Engineer: The target is the catalytic chain of ferredoxin-thioredoxin reductase: MRKTPKNLESLHKFAEAYAKLSRTYFCIDQSITALVIEGLARHKDDYGAPLCPCRHYENKKTEVLAAYWNCPCVPMRERKECHCMLFLQPSNEFSGESQLISKDDLQKHLS

The starting binder is a nanobody: QLQLQESGPGLVKPSETLSLTCTVSGGSISDKRYYWGWIRQPPGKGLEWIGHINAGGRTNYEPSLENRVTISVDTSKNQFSLKLSSVTAADTAVYYCARDSYTTDELHRGQGTLVTVSS

Co-folded model of the target and the binder:
Amino acid sequence: MRKTPKNLESLHKFAEAYAKLSRTYFCIDQSITALVIEGLARHKDDYGAPLCPCRHYENKKTEVLAAYWNCPCVPMRERKECHCMLFLQPSNEFSGESQLISKDDLQKHLS
Amino acid sequence: QLQLQESGPGLVKPSETLSLTCTVSGGSISDKRYYWGWIRQPPGKGLEWIGHINAGGRTNYEPSLENRVTISVDTSKNQFSLKLSSVTAADTAVYYCARDSYTTDELHRGQGTLVTVSS
Repeated sequence: MRKTPKNLESLHKFAEAYAKLSRTYFCIDQSITALVIEGLARHKDDYGAPLCPCRHYENKKTEVLAAYWNCPCVPMRERKECHCMLFLQPSNEFSGESQLISKDDLQKHLS
Repeated sequence: QLQLQESGPGLVKPSETLSLTCTVSGGSISDKRYYWGWIRQPPGKGLEWIGHINAGGRTNYEPSLENRVTISVDTSKNQFSLKLSSVTAADTAVYYCARDSYTTDELHRGQGTLVTVSS
């Protein structure tokens, strides 16, 4: 089992706050929510910014500097388009009804 | 050992549908830690992301391709597939299937298969 990311708590709080601010909801499958929050936290630990974990990059350090895909990414801020399905509009078929995920649910899905 | 193997026709006529299958061995397509995707490399160009599907069947596509792309899974065969409709010469590329992770930097990619769009 890998160490818990240093930034897990901060990205957890960010995700809940941003879902409320943006009027979006977490996925009906909370394992996706948990994995994405962990991925954001690990990218922040490793690269200094919460680079989207749901895209392929040729060079992650370059993408962090460009900032376009640092969460909340440009597509999410401009169009509410989240490639991780972390922040979903209510009309999205995968949208759950919650803007919260408990620490216990987050921990049970840690990779 | 995880292996990803692309299969499908190497030649597709313009306006028809490109169809590829990725067979996964040494791992399970149902493993929620991963998402399964398609990338391509047109001749002389860099890699282009097409889209991915997660273990629950949730898809995300490159916006410029979204109206032409379908990615699906067949859990009974441990396979996932790509359909790209209305192809043109611009869709000629080496197509790769891949496993990626939400939480690691590890990308596992197939050997690639060349698909040529030609009349």

How does it sit?

Analyst: The structures and binding effects here are all computed, not measured. Numbering runs sequentially along each chain, without an antibody scheme.

In the binder's CDR3, Tyr102 and Thr103 rest against the target helix around Leu35, and Asp105 pairs with target Lys60. In CDR1, Lys32 forms a salt bridge with target Asp29, while Tyr35 meets the target loop at Pro53 and Cys54. CDR2 reaches target His83, Met85 and Phe94.

Engineer: The first mutant changes binder Gly56 to Leu and Asn60 to Gly. Gly56 has no steady contact, while Asn60 lies against target His83 and hydrogen-bonds to its backbone. Would binding suffer?

Analyst: No, predicted binding improves greatly, making this the running best. Leu56 packs against target Met85 and Phe94, Gly60 mostly releases His83, and binder Tyr35 gains contacts with target Pro53 and Arg55. Covering the hydrophobic patch plausibly helps, though either mutation could contribute.

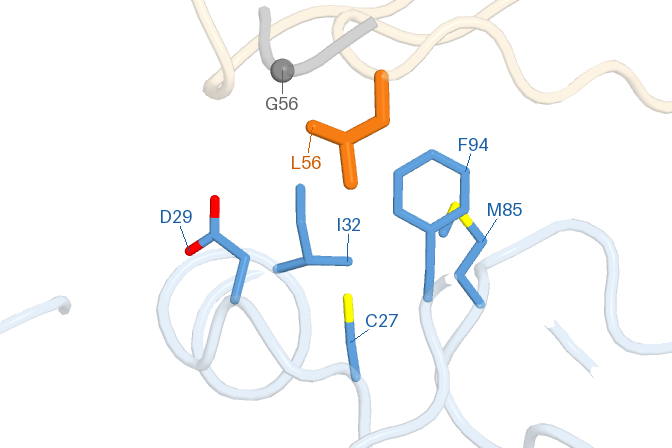
Gly56 to Leu, with the old residue gray, the new orange, and target residues including Met85 and Phe94 blue. Each close-up shows one of several predicted models, with close polar atoms joined by dashes; the text follows the consensus of the predictions, so the two can differ.

Engineer: Is Leu56 to Gly with Ser101 to Gly a gain-of-binding mutant? Leu56 covers that patch, and Ser101 only grazes target Pro53.

Analyst: No, it loses heavily in predicted binding. No reliable pose emerges, so its contacts are unknown. Losing the leucine's packing and loosening CDR3 are both possible causes.

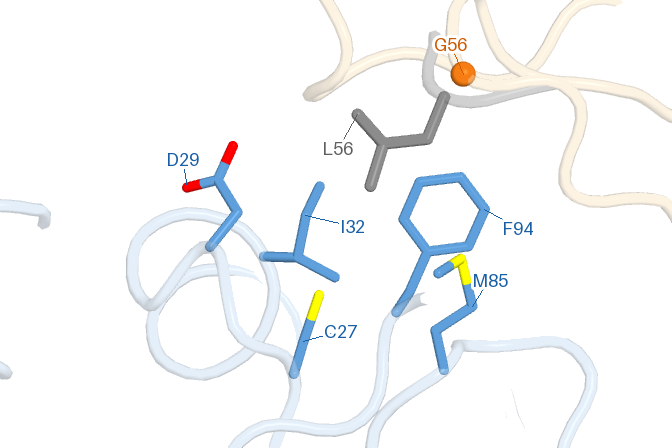
Leu56 to Gly, overlaid on the earlier pose near target Met85 and Phe94.

Engineer: Which way does binding move with Asn54 to Ser and Asp105 to Ser? Asn54 brushes target Met85. Asp105 bonds with target Tyr47 and Lys60, but sits near the like-charged Asp46.

Analyst: Downward, in the prediction. Ser54 still just brushes Met85, and Ser105 keeps only a hydrogen bond to Lys60. The salt bridge and Tyr47 bond may be worth more than relief from repulsion.

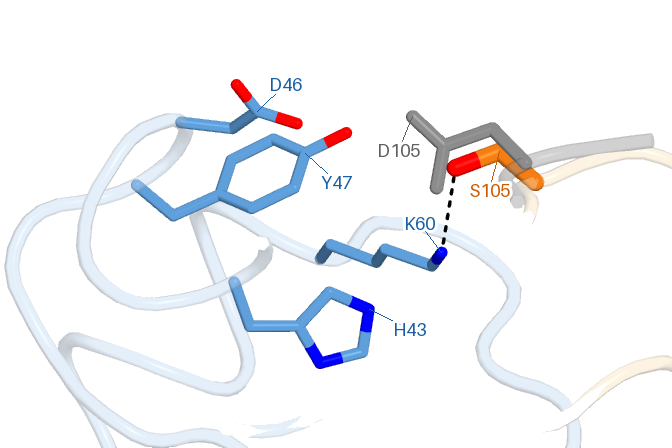
Asp105 to Ser beside target Asp46, Tyr47 and Lys60.

Engineer: Would you keep or drop Arg33 to Leu with Thr103 to Gln? Arg33 hardly reaches target Leu35. Thr103 hydrogen-bonds to target Arg2 and Ser111 and nestles against Leu35 and Glu38.

Analyst: Drop it; computed binding suffers badly. Both new residues touch Leu35, and Gln103 hydrogen-bonds to target Glu38 and Arg42 instead of the old partners. The compact threonine may fit this spot better.

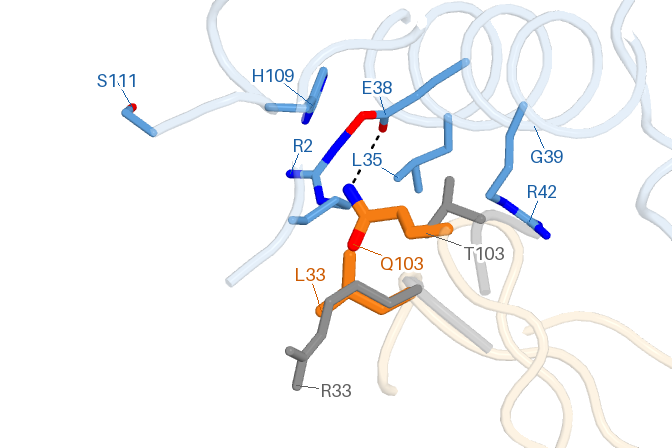
Thr103 to Gln and Arg33 to Leu near target Arg2, Leu35, Glu38 and Arg42.

Engineer: Would binding suffer with Tyr61 to Asp and Asp105 to Leu? Tyr61 skims target His83, and Asp105 holds target Tyr47 and Lys60.

Analyst: No, it is expected to hold about steady, and the running best stays. Leu105 leans on target Arg2, while binder Thr104 picks up Arg2 and His43. These contacts may offset the lost salt bridge.

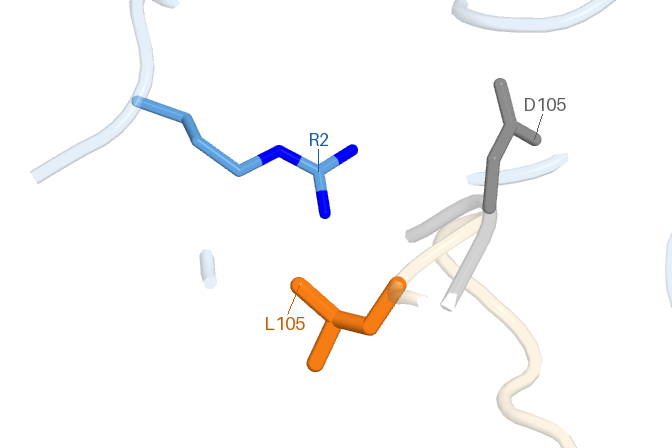
Asp105 to Leu near target Arg2, with the old binder overlaid on the new pose.

Engineer: Do Gly60 to Glu and Asp100 to Asn count as a gain? Gly60 scarcely meets target His83, and Asp100 only grazes target Arg55 and His56.

Analyst: Yes, modelled binding gains, and both carry forward. Glu60 packs against His83 and hydrogen-bonds to it, Asn100 has no steady contact, and binder Leu56 extends to target Asp29 and Ile32. The benefit could come from those contacts or from removing the charge at 100.

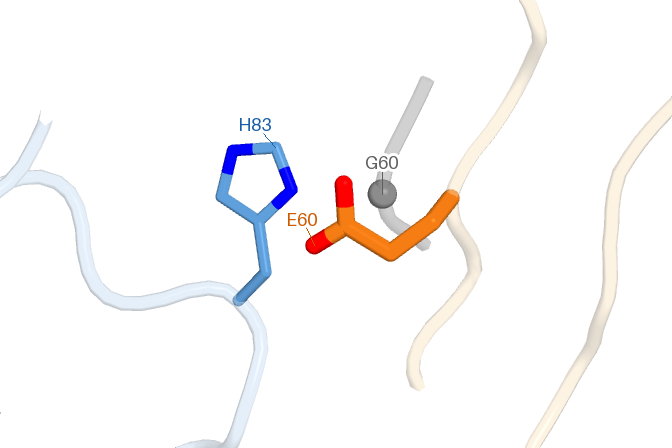
Gly60 to Glu beside target His83.

Engineer: Where does binding go with Tyr35 to Thr and Leu56 to Tyr? Tyr35 bonds to the target's Pro53 backbone and rests on Cys54. Leu56 spans target Asp29, Ile32, Met85 and Phe94.

Analyst: Sharply downward, as predicted by the model. Tyr56 keeps those partners and adds a hydrogen bond to Asp29, but Thr35 hardly reaches Cys54. Shortening residue 35 looks the likelier cause, though it isn't isolated.

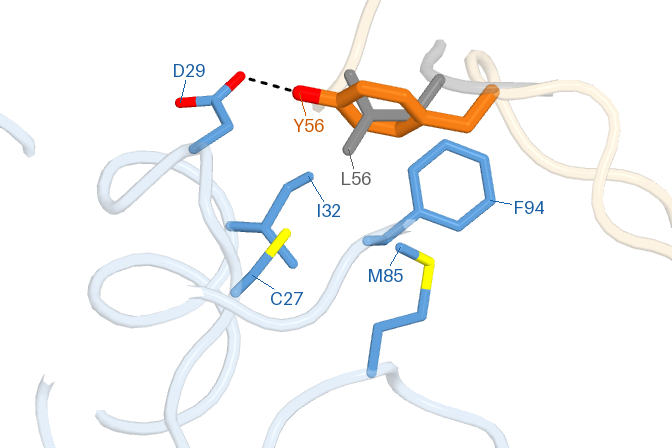
Leu56 to Tyr among target Asp29, Ile32, Met85 and Phe94.

Engineer: Keep or drop Lys32 to Gln with Tyr35 to Ile? Lys32 pairs with target Asp29, and Tyr35 holds target Pro53 and Cys54.

Analyst: Drop it; predicted binding is far weaker. Gln32 hydrogen-bonds to target Asp29 and Ser31, while Ile35 touches Cys54 without bonding to Pro53. Losing the charge pair, the backbone bond or both probably matters.

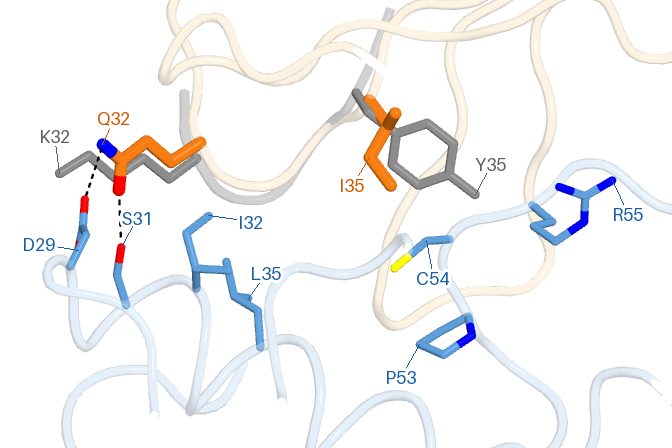
Lys32 to Gln and Tyr35 to Ile near target Asp29, Ser31, Pro53 and Cys54.

Engineer: If Arg58 to Ala and Glu60 to Gly were made, would binding suffer? Arg58 lies on target Met85 and Phe94, and Glu60 bonds to target His83.

Analyst: No, computed binding improves, giving a new running best. Ala58 still touches both residues. Gly60 largely lets go of His83, but binder His52 engages it, and binder Leu47 makes a backbone hydrogen bond to target Glu58. Smaller side chains may let this face settle closer.

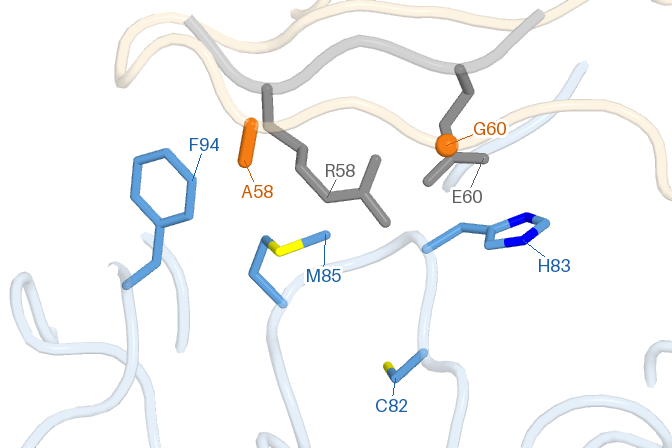
Arg58 to Ala and Glu60 to Gly near target His83, Met85 and Phe94.

Engineer: Is Arg33 to Ile with Gly60 to His a gain? The old residues only skim target Leu35 and His83, respectively.

Analyst: No, it is predicted to lose binding. Ile33 meets target Leu35 and Ser111, and His60 bonds to the His83 backbone, but binder Leu47 loses its bond to target Glu58. Local gains may come at the expense of the wider fit.

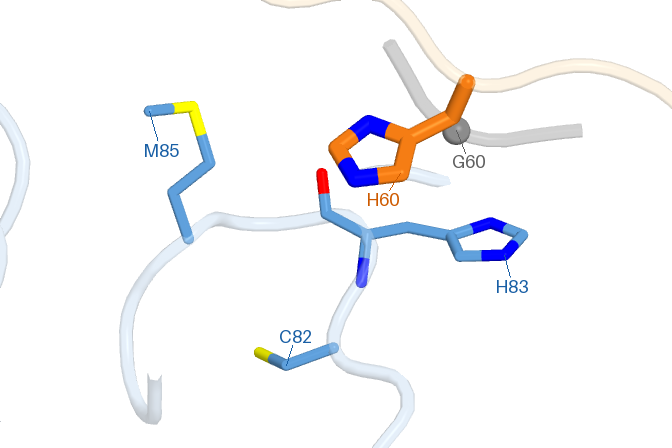
Gly60 to His beside target Cys82, His83 and Met85.

Engineer: Which direction does binding take with Tyr61 to Asn and Leu107 to Thr? Tyr61 brushes target Glu81 and His83, and Leu107 rests on target His56.

Analyst: Neither; modelled binding stays about flat, so the running best stands. Asn61 grazes His83 and Thr107 hardly reaches His56, suggesting that neither position bears much load.

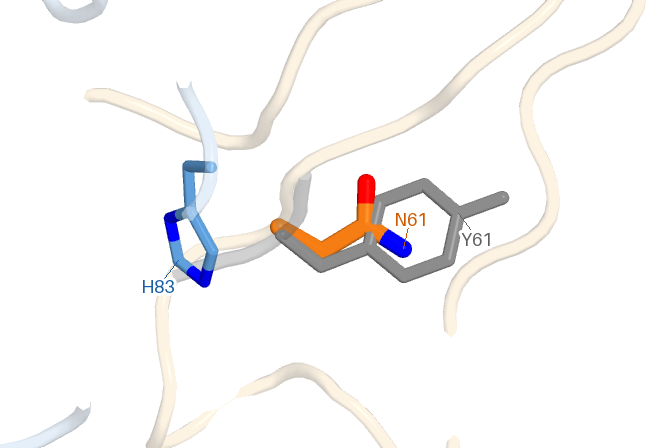
Tyr61 to Asn near target His83.

Engineer: Would you keep Tyr35 to Lys with Leu107 to Phe? Tyr35 now lies along target Pro53, Cys54 and Arg55, bonding to the Pro53 and Arg55 backbones. Leu107 touches target His56.

Analyst: Drop it; predicted binding suffers. Phe107 stays on His56, and Lys35 keeps the Pro53 bond and Cys54 contact but loses Arg55. A flexible chain seems only a partial substitute for the ring.

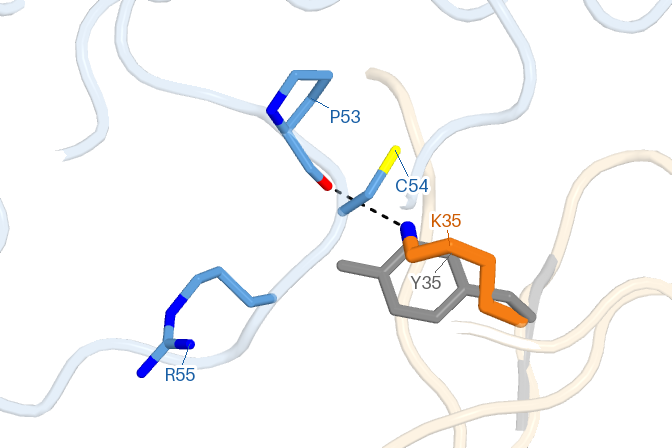
Tyr35 to Lys beside target Pro53, Cys54 and Arg55.

Engineer: Would His52 to Tyr with Thr103 to Trp cost binding? His52 bonds to the target backbone at Cys54 and His83, and Thr103 to target Arg2 and Ser111.

Analyst: Yes, the computed loss is large. Tyr52 keeps His83 but loses Cys54. Trp103 lies against target Arg2, Leu35 and Glu38 with no hydrogen bonds. Added bulk apparently cannot replace those polar links.

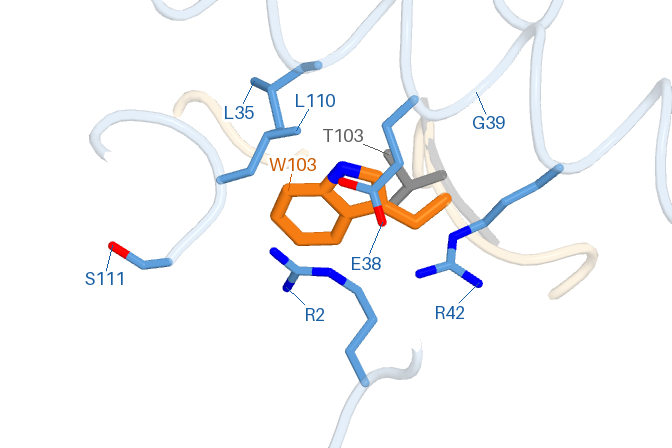
Thr103 to Trp among target Arg2, Leu35, Glu38 and Ser111.

Engineer: Should Gly60 to Asp with Tyr102 to Phe be considered a gain? Gly60 skims target His83, and Tyr102 sits on target Leu35, Val36 and Cys54.

Analyst: No, predicted binding falls steeply. Phe102 keeps the same partners and Asp60 bonds to His83, while binder Leu47 leaves target Glu58. Filling position 60 may disturb the fit, but the contacts don't explain so large a loss.

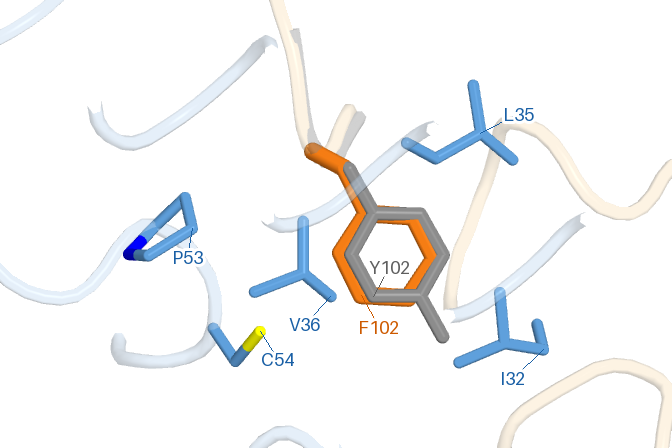
Tyr102 to Phe near target Leu35, Val36 and Cys54.

Engineer: How does binding move with Gly60 to Asn and Thr103 to Tyr? Gly60 lies just off target His83, and Thr103 bonds to target Arg2 and Ser111.

Analyst: Far downward, in the model. Asn60 bonds to the His83 backbone. Tyr103 gains a backbone bond to target Arg42 but loses threonine's hydrogen bonds, a likely cost shared with glutamine and tryptophan.

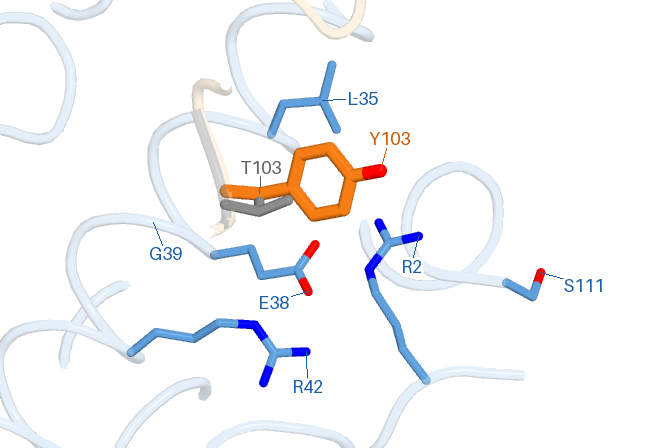
Thr103 to Tyr among target Arg2, Leu35, Glu38, Arg42 and Ser111.

Engineer: Keep or drop Gly60 to Asn with Asn100 to Asp? The old residues only brush target His83 and His56, respectively.

Analyst: Drop it; binding is expected to weaken. Asn60 again bonds to His83 and Asp100 makes little contact, while binder Leu47 loses target Glu58. Either crowding at 60 or the restored charge could be responsible.

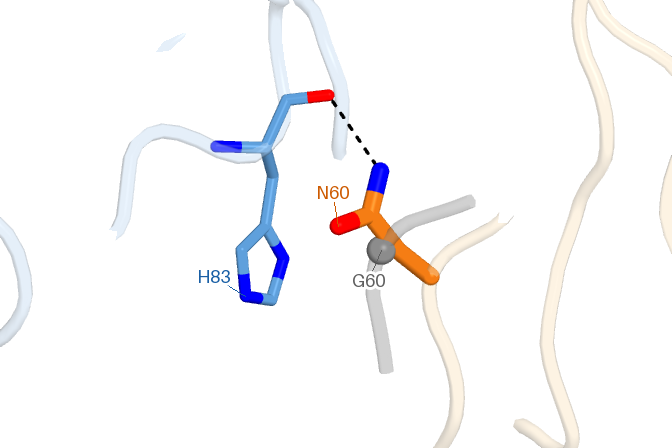
Gly60 to Asn beside target His83.

Engineer: Which design is best overall?

Analyst: The one carrying Gly56 to Leu, Arg58 to Ala, Asn60 to Gly and Asp100 to Asn. It has a confidently modelled interface and is predicted to bind far better than the start: QLQLQESGPGLVKPSETLSLTCTVSGGSISDKRYYWGWIRQPPGKGLEWIGHINALGATGYEPSLENRVTISVDTSKNQFSLKLSSVTAADTAVYYCARNSYTTDELHRGQGTLVTVSS

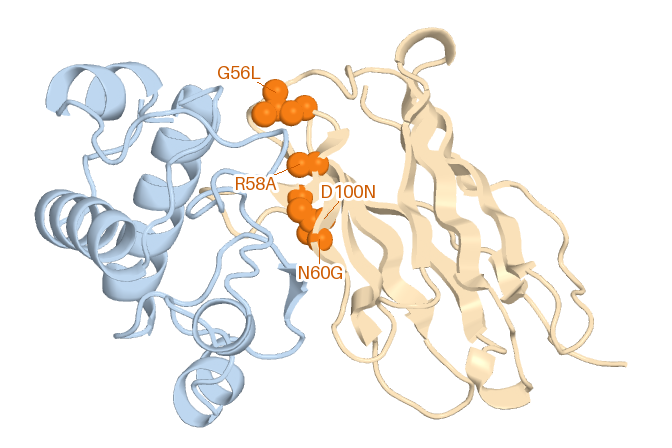
The final complex, with the target pale blue, the binder pale orange and side chains that differ from the start as orange spheres.

Engineer: What does this target want from a binder?

Analyst: The mutations come in pairs, so individual roles are inferred. The predictions favor tyrosine at binder position 35, packing and hydrogen-bonding along target Pro53 through Arg55, and a compact threonine at 103 to bond with target Arg2 and Ser111. They favor hydrophobic Leu56 and small Ala58 over the patch formed by target Ile32, Met85 and Phe94. Binder Lys32, His52 and Tyr102 look worth preserving, as does a neutral Asn100.

Binder positions 61 and 107 appear tolerant, and Asp105 may be replaceable when other contacts compensate. The predictions discourage shortening 35, enlarging 103 and, once Ala58 is present, adding a side chain at 60, where a new bond to target His83 repeatedly comes with lost contacts elsewhere.